Side-chain replacements in a nanobody against a dienelactone hydrolase domain

A surface that mixes small nonpolar side chains and exposed backbone with flexible charged groups poses a chemical problem: a binder must cover the nonpolar parts without stranding polar groups away from water. The site considered here, on a dienelactone hydrolase domain-containing protein from Alphaproteobacteria, was of this kind. All structures and effects on binding came from computational prediction, and none was measured in a laboratory.

Target sequence: MGFAAHLPASGEVMVVGYSSGAIFAEALLSIVPERFAGAVLLRPEPLSSNFRFPGMPAKPILIVAGKHDERRRHDDAAVLTQQLKKAGAVVSLHVVDAGHGWAGRNTDVTLARSCLATVATDQRALLA

Starting nanobody (VHH): QVQLQESGGGLVQPGGSLRLSCAASGRISSNSYDSWFRQAPGKEREFVAVANVAEGTEFYADSVQGRFTVSRDDAKNTVYLQMNSLKPEDTAVYYCAIFYRISLFRRREYWGQGTQVTVSS

Co-folded model of the target and the binder:
């Protein structure tokens, strides 16, 4: 309840989640997709095998999966990608050489930072 | 820079049909996400439908699945929403929205001003 009162109506907010936080971010996208400009999902899994997201036309979503992630099914990231694409999202899927934890050399952080920086710059330019 | 103008709204009886039109001031890319949203009084704007011809995407809210269809006419730069079997719950202001991907992490969006649809006996 207080969460919704603090979010801008314009969808300027990116949601970022890791592991269980990524699953929570997916739930937020499914409930209030218009409140978010996009999402960064690190080591996610689908909410369910046949989950149906609400429509998210062209919404940018970054997914970072671990190639050796023992806590995820081999096809989890691919299934999630197709669920989001079916709903109209534009999904960037990266599979990194890592397990469930973050990859060394800041690969996950670098991808997430690039995504967030791109979004912030574009929005600032539009407002100017 | 693209301006969108909706038309075709109005009053219709339950079970009736309407076709909404969304005329664009410029060319609509074949890789655009042609979308419709609606907002009933006192409620948040909600997704209705999206299609992207180039990607083969077609997706509808559960509440309208099987009753509504998005289409486009490239020669007229116009997107349509065909609404069949209308119910009082479909009463809302309907907004055309066209989205383009501009980068891996950003979309450009254009919105119409809205057209009222009222379904009442």
């Amino acid at each position: 309840m207080g969460f919704a009162a603090h979010l801008p109506a314009s969808g300027e907010v990116m949601v970022v989640g890791y592991s269980s936080g990524a699953i929570f971010a997916e739930a937020l996208l499914s409930i209030v997709p218009e409140r978010f400009a996009g999402a960064v999902l690190l080591r996610p899994e689908p909410l369910s095998s046949n989950f149906r997201f609400p429509g998210m036309p062209a919404k940018p979503i970054l997914i970072v999966a671990g190639k050796h992630d023992e806590r995820r099914r081999h096809d989890d990231a691919a299934v999630l990608t197709q669920q989001l694409k079916k709903a109209g999202a534009v999904v960037s899927l990266h599979v990194v050489d890592a397990g469930h934890g973050w990859a060394g050399r800041n690969t996950d952080v670098t991808l997430a930072r690039s995504c967030l920086a791109t979004v912030a710059t574009d929005q600032r330019a539009l407002l100017a | 820079q693209v301006q969108l103008q909706e038309s075709g709204g109005g009053l219709v009886q339950p079970g009736g049909s309407l076709r909404l039109s969304c005329a664009a001031s410029g060319r609509i890319s074949s890789n655009s996400y042609d979308s419709w949203f609606r907002q009933a009084p006192g409620k948040e704007r909600e997704f209705v439908a999206v299609a992207n011809v180039a990607e083969g995407t077609e997706f509808y809210a559960d509440s309208v699945q099987g009753r509504f269809t998005v289409s486009r006419d490239d020669a007229k730069n116009t997107v349509y929403l065909q609404m069949n079997s209308l119910k009082p719950e479909d009463t809302a202001v309907y907004y055309c929205a066209i989205f383009y991907r501009i980068s891996l992490f950003r979309r450009r969006e254009y919105w119409g001003q809205g057209t009222q649809v009222t379904v009442s006996s």

Residues were numbered sequentially along each chain, without an antibody numbering scheme. Each candidate carried replacements in the nanobody and was compared with the parent, the best design up to that point.

In the starting model, binder Tyr33, Ser35, Phe37, Phe47, Val50 and Phe99 gathered around Pro57 in a target loop. Binder Phe59 lay along target Arg52 to Gly55 and reached Lys86 and Ala87, while CDR3 extended toward the helix bearing target Cys115. Salt bridges joined binder Asp62, Glu44 and Arg106 to target Arg52, Arg35 and Asp122, respectively.

The first candidate, F99W with F105L, was predicted to bind far worse. In the parent's CDR3, Phe99 had rested on target Pro57 and Ala58, and Phe105 on target Leu62, Cys115 and Thr118. The candidate could not be placed reliably, so its own contacts were unknown. A larger ring may have crowded the first patch, or leucine may have covered too little of the second.

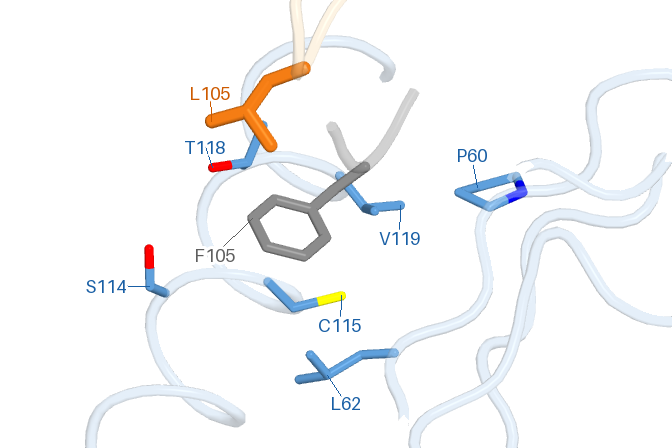
F105L overlaid on the parent's pose near target Leu62, Cys115 and Thr118, with the old side chain gray, the new one orange and target residues blue. Here and below, any dashes link polar atoms that lie close in one sampled model; the discussion ignores those that don't recur across predictions.

Y33F with R107P also ranked far worse, and gave no dependable binding geometry. Binder Tyr33, in CDR1, had lain against target Pro57, Ala58, Gly88 and Val90, while Arg107, in CDR3, had hydrogen-bonded to the Pro57 backbone. Phenylalanine kept the ring but lacked the hydroxyl, and proline could donate no hydrogen bond, making the loss of that link a plausible cause.

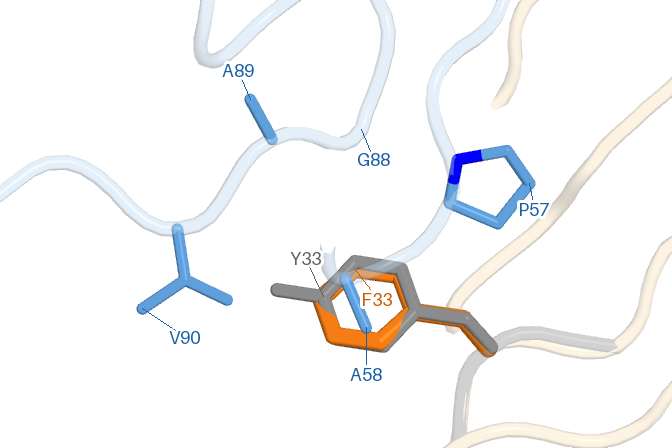
Y33F overlaid on the parent's pose, beside target Pro57, Ala58, Gly88 and Val90.

Predicted affinity was far lower for Y33F, S103N and R107K, whose placement was uncertain. Binder Ser103, in CDR3, had made no lasting contact. Lysine retained the charge of Arg107 but not its flat guanidinium group, which is well suited to engaging a backbone carbonyl. That difference may have mattered, although the missing Tyr33 hydroxyl remained another explanation.

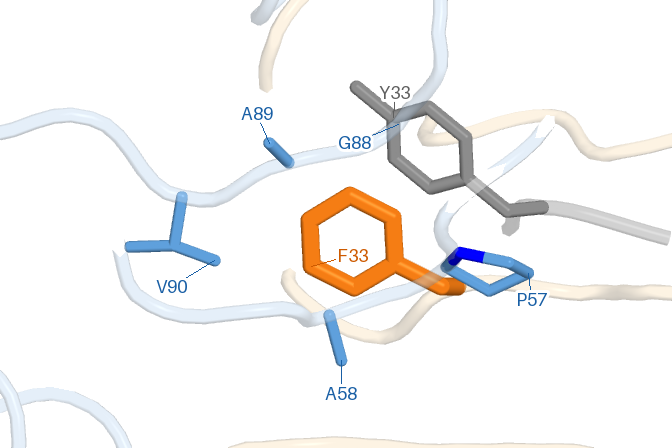
Y33F with target Pro57, Ala58 and Gly88 to Val90.

The calculation strongly disfavored D34V with F99R and found no reliable complex. Binder Asp34, in CDR1, had no persistent target contact, so any effect there was probably indirect. Arginine at 99 put a flexible cation where a ring had covered target Pro57 and Ala58, a likely mismatch with these nonpolar residues.

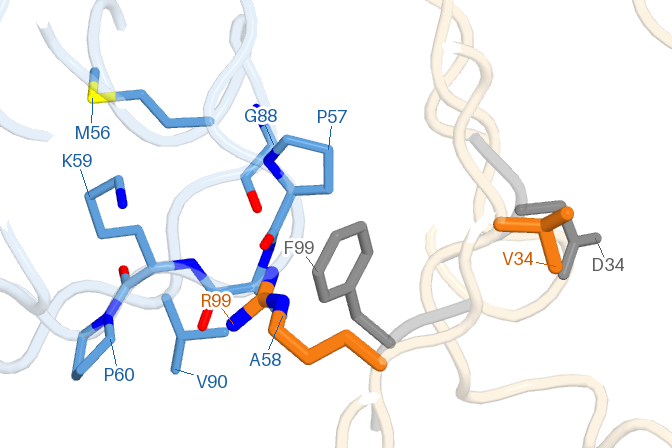
F99R and D34V overlaid on the parent's pose, near target Met56 to Pro60.

Y33I with L104I was computed to be highly unfavorable. Binder Leu104, in CDR3, had only grazed target Pro60 and Ser92, whereas Tyr33 had spanned two target loops. No trustworthy pose emerged, but branched isoleucine seemed a poor substitute for a broad ring over that surface.

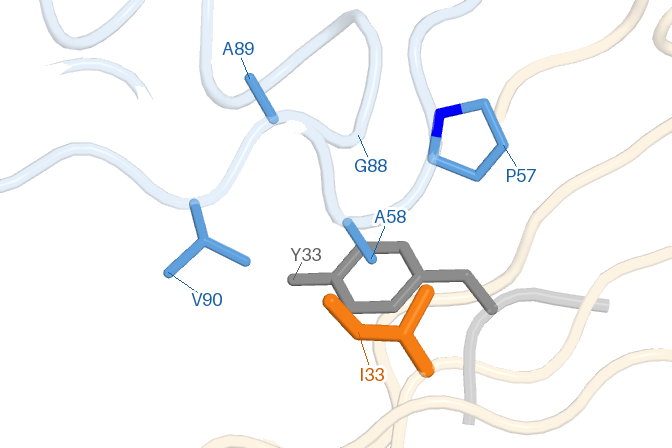
Y33I with target Pro57, Ala58, Gly88 and Val90.

Combining F105L and R107K gave a candidate that ranked far worse and lacked a well-defined pose. Both replacements were conservative by chemical class, yet they altered the ring on target Leu62 and Cys115 and the donor to the Pro57 backbone. Keeping hydrophobicity and charge was apparently insufficient at one or both positions.

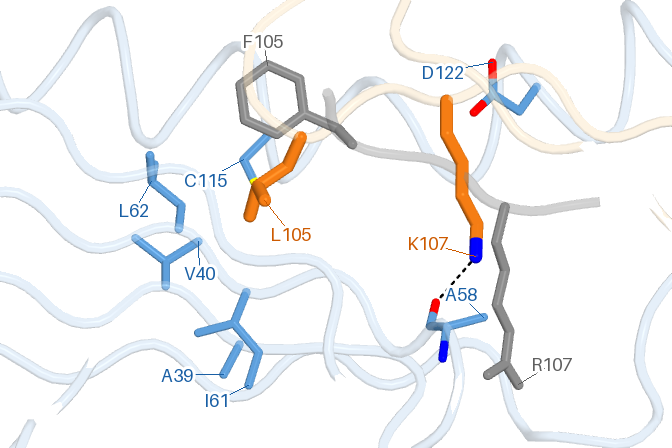
F105L and R107K among target Ala58, Leu62, Cys115 and Asp122.

S32D with T57I was predicted to bind better and became the parent. Binder position 32, in CDR1, had no stable target contact as either residue. In CDR2, Thr57 had brushed target Lys85, Lys86 and Gly88, and Ile57 brushed only the lysines. Isoleucine might have suited their aliphatic stems, but the contacts did not explain the gain.

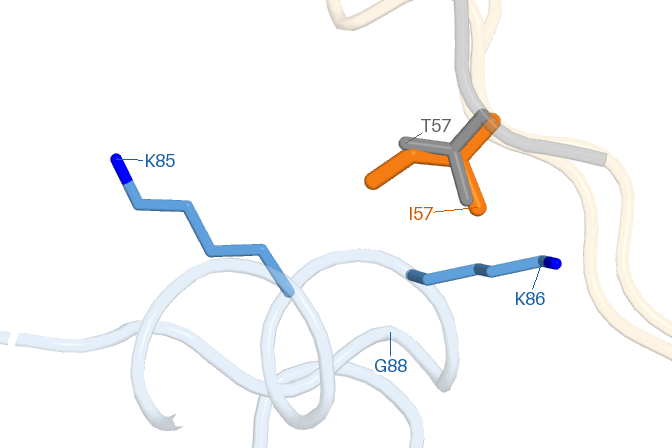
T57I beside target Lys85, Lys86 and Gly88.

For R101D, L104I and R107K together, predicted affinity was far lower and the binding mode unresolved. In the parent's CDR3, Arg101 had leaned on target Val90 and Leu104 on target Ser92. Aspartate brought a short charged group toward a nonpolar neighbor, and the Arg107 guanidinium was again absent. Either could have accounted for the decline.

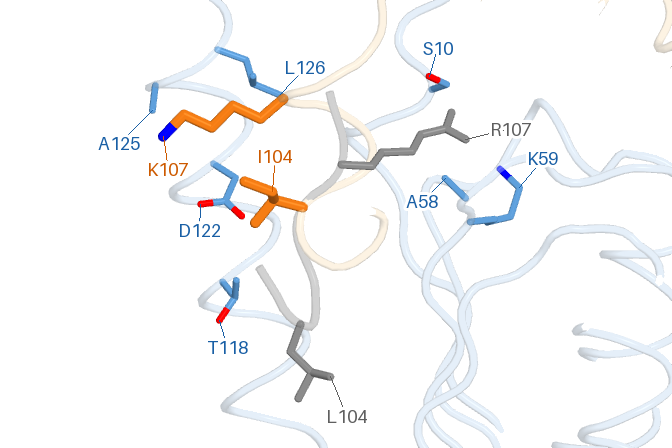
R107K and L104I overlaid on the parent's pose, with target Ala58, Lys59, Thr118 and Asp122.

Y33L with F59Y was strongly disfavored by the calculation, leaving no credible pose. Leucine removed the ring that had covered target Ala58 and Val90. Binder Phe59, in CDR2, had fitted against target Arg52, Pro54, Gly55, Lys86 and Ala87, where an added hydroxyl may have lacked room or a partner.

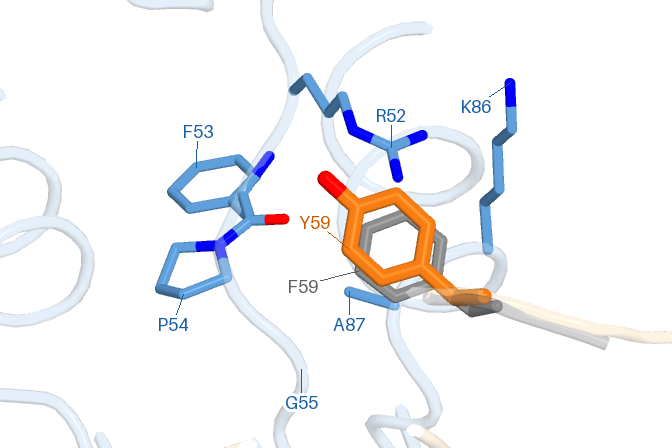
F59Y overlaid on the parent's pose, near target Arg52 to Gly55, Lys86 and Ala87.

R101P with L104I ranked better, and both replacements were carried forward. Binder Pro101 kept the contact that arginine had made with target Val90, while position 104 moved from target Ser92 to Cys115. Proline offered an uncharged surface and may have stiffened CDR3, although its share could not be separated. The result suggested that L104I had not been the main liability in earlier combinations.

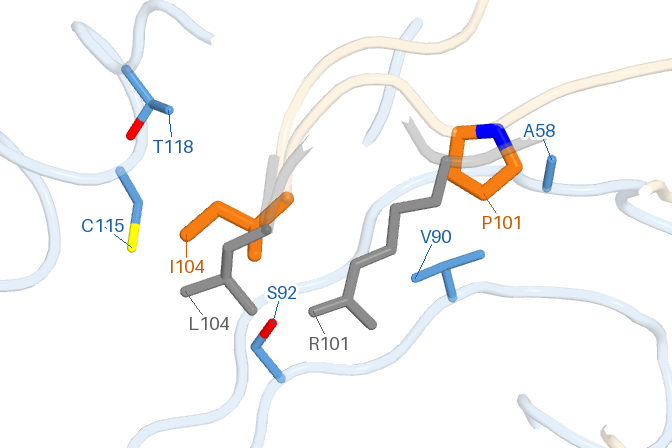
L104I and R101P with target Val90, Ser92 and Cys115.

The candidate bearing S29D, F105Y and R108K was predicted to bind far worse and was not docked with confidence. Binder Ser29 (CDR1) and Arg108 (CDR3) had formed no regular contacts, but Phe105 in this parent sat among target Met14, Val40, Leu62, Cys115 and Leu116. Burying a hydroxyl in such hydrophobic surroundings was the likeliest penalty.

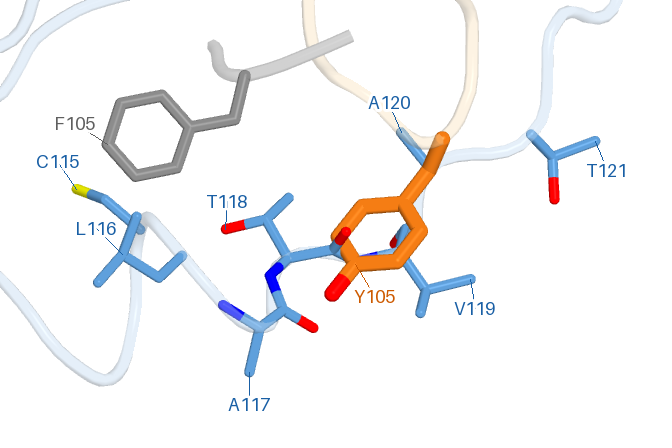
F105Y overlaid on the parent's pose, along target Cys115 to Thr121.

F99Y, Y100V and E109S, all in CDR3, were computed to be favorable, and this candidate became the parent. Binder Tyr99 covered target Pro57 and Ala58 as phenylalanine had, while positions 100 and 109 made no consistent contact before or after. A hydroxyl was evidently tolerated at 99, but the contacts gave no reason for the improvement.

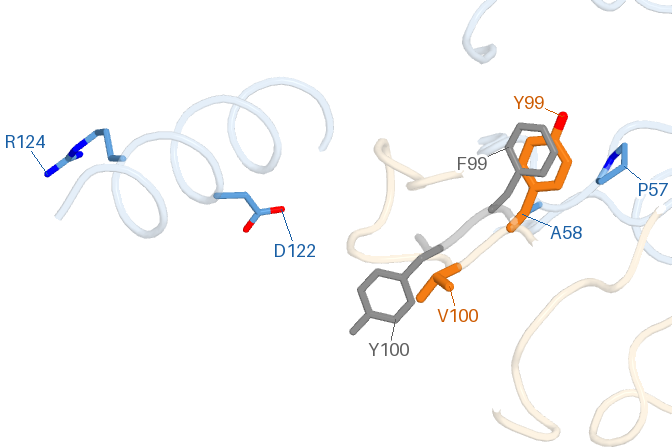
F99Y and Y100V with target Pro57, Ala58, Asp122 and Arg124.

V50L with Y99R ranked far worse, without a settled pose. Binder Val50, in CDR2, and Tyr99 had both touched target Pro57. Leucine may have overfilled the space beside that proline, and arginine again exchanged an aromatic face for a charge.

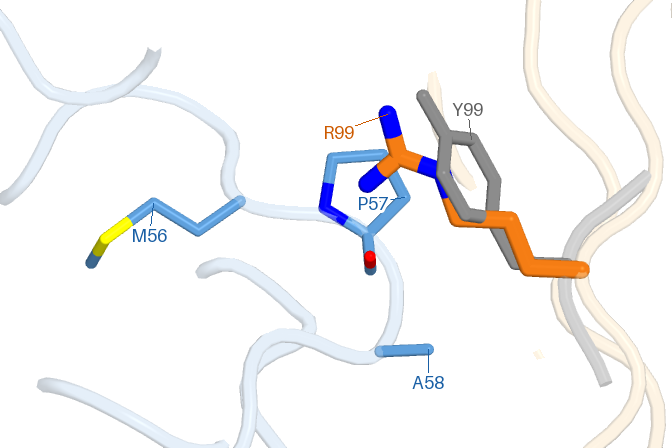
Y99R overlaid on the parent's pose, beside target Met56, Pro57 and Ala58.

Predicted affinity fell sharply with I57E and S103I, and the complex was poorly determined. Binder Ile57 had made only glancing contact with target Lys85 and Lys86, as had Ser103 with target Thr118. Glutamate might have been expected to pair with the lysines, but no net benefit appeared. These marginal contacts did not explain so large a drop.

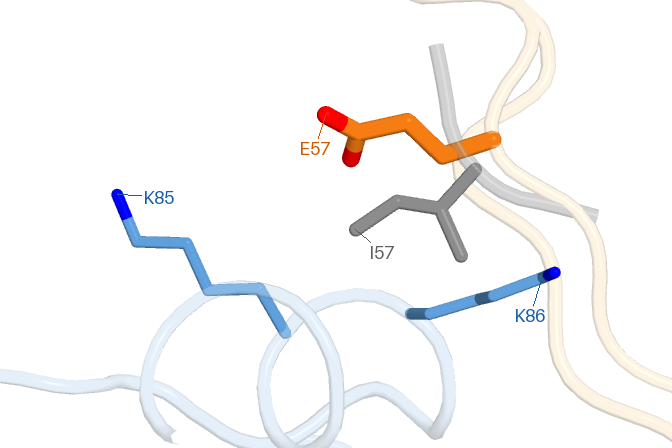
I57E overlaid on the parent's pose, next to target Lys85 and Lys86.

P101G with F105Q was computed to be very unfavorable and yielded no reliable placement. Binder Pro101 had by then only skimmed target Val90, while Phe105 lay on target Leu62 and Cys115. Glycine probably loosened the loop, and glutamine offered a polar amide to a nonpolar patch.

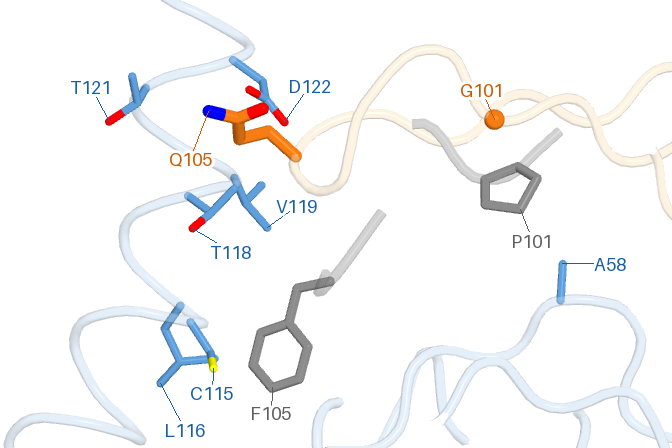
F105Q and P101G overlaid on the parent's pose, near target Ala58, Cys115, Leu116 and Thr118.

Y99Q with F105V was likewise predicted to bind far worse, in an uncertain orientation. The pair removed the binder's rings from both target Pro57–Ala58 and target Leu62–Cys115. Glutamine was presumably too polar for the former, or valine too short for the latter.

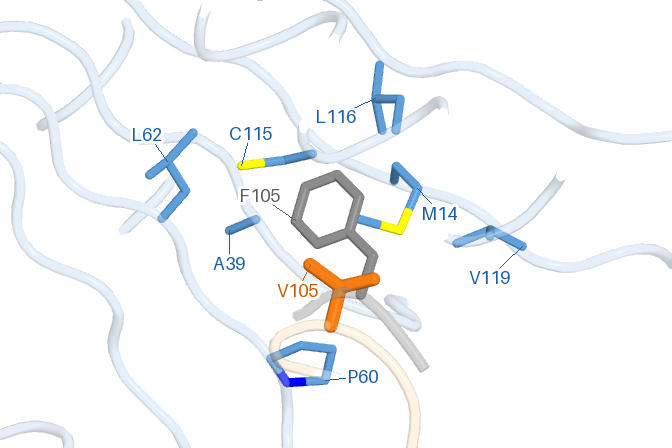
F105V overlaid on the parent's pose, with target Met14, Leu62, Cys115 and Leu116.

The calculation heavily disfavored Y99D, P101R and R107W, for which no dependable pose was obtained. Aspartate replaced the ring over target Pro57, and arginine returned to the position near Val90. Binder Arg107 had touched target Ala58 and Lys59 while bonding to the Pro57 backbone. Tryptophan removed the like charge beside Lys59, but any relief was apparently outweighed.

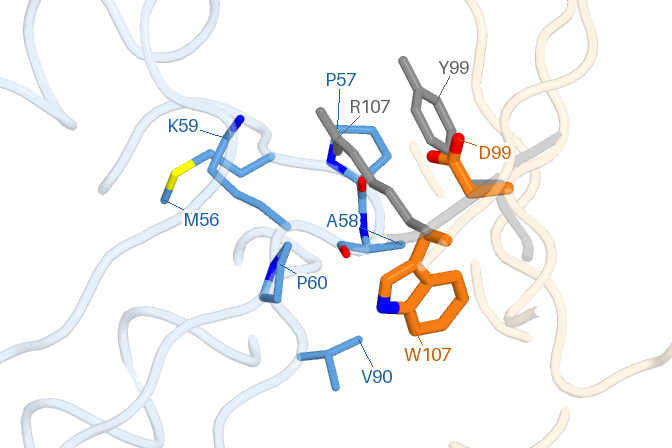
R107W and Y99D overlaid on the parent's pose, near target Met56 to Pro60 and Val90.

V50Y, Y99W and R106V ranked far worse. Here a complex was resolved, but the nanobody had shifted. Binder Tyr50 kept the Pro57 contact of valine, reached target Ala87 and Gly88, and hydrogen-bonded to the backbone of Lys86 and Gly88. Binder Trp99 retained Pro57 but lost Ala58, and Val106 in CDR3 met target Asp122, whereas Arg106 had grazed Pro60 and Val119.

Elsewhere, binder Tyr33 gained target Pro57 but left Val90, and Ser35 lost Pro57. Binder Phe37 regained a contact with target Glu34, and Glu44 its salt bridge with target Arg35. The larger side chains may have displaced the nanobody from a better fit, for which the new hydrogen bonds did not compensate.

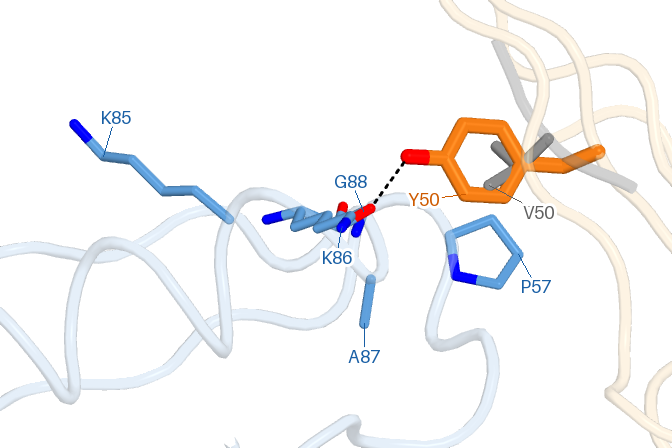
V50Y with target Pro57 and Lys85 to Gly88.

The best design overall carried S32D, T57I, F99Y, Y100V, R101P, L104I and E109S. It was predicted to bind far better than the starting nanobody, with moderate confidence in the modelled interface.

Final sequence: QVQLQESGGGLVQPGGSLRLSCAASGRISSNDYDSWFRQAPGKEREFVAVANVAEGIEFYADSVQGRFTVSRDDAKNTVYLQMNSLKPEDTAVYYCAIYVPISIFRRRSYWGQGTQVTVSS

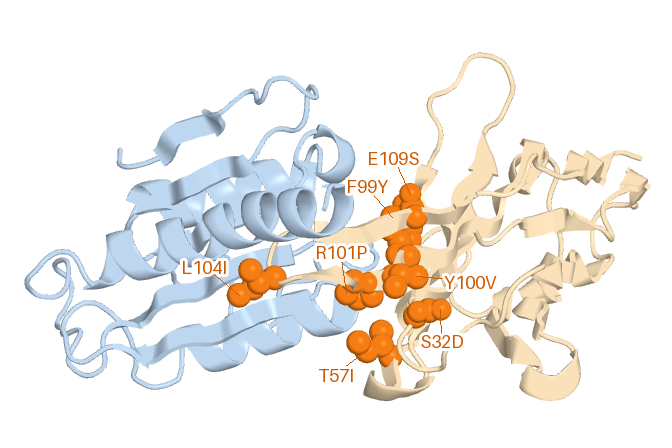
The final complex, with the target pale blue, the binder pale orange and side chains that differ from the start as orange spheres.

Because replacements always came in groups, the preferences of single positions remained inferences. The predictions favored a close enclosure of target Pro57 and Ala58, built from tyrosine at binder position 33, tyrosine or phenylalanine at 99, compact Val50, Ser35, and framework Phe37 and Phe47. Binder Arg107 supplied a backbone hydrogen bond there, and every candidate that replaced it, even with lysine, ranked far worse. On the flanks, the favored designs kept Phe105 on target Leu62 and Cys115, Phe59 across Pro54 and Ala87, and the Asp62 salt bridge and Tyr60 backbone hydrogen bond to target Arg52.

Predicted gains came from candidates that preserved this core and changed peripheral or noncontacting positions, notably with Ile57, Pro101 and Ile104 in the binder. The predictions argued against replacing Tyr33 or Phe59, enlarging Val50, placing a charged, amide or tryptophan side chain at 99, or making position 105 smaller or more polar.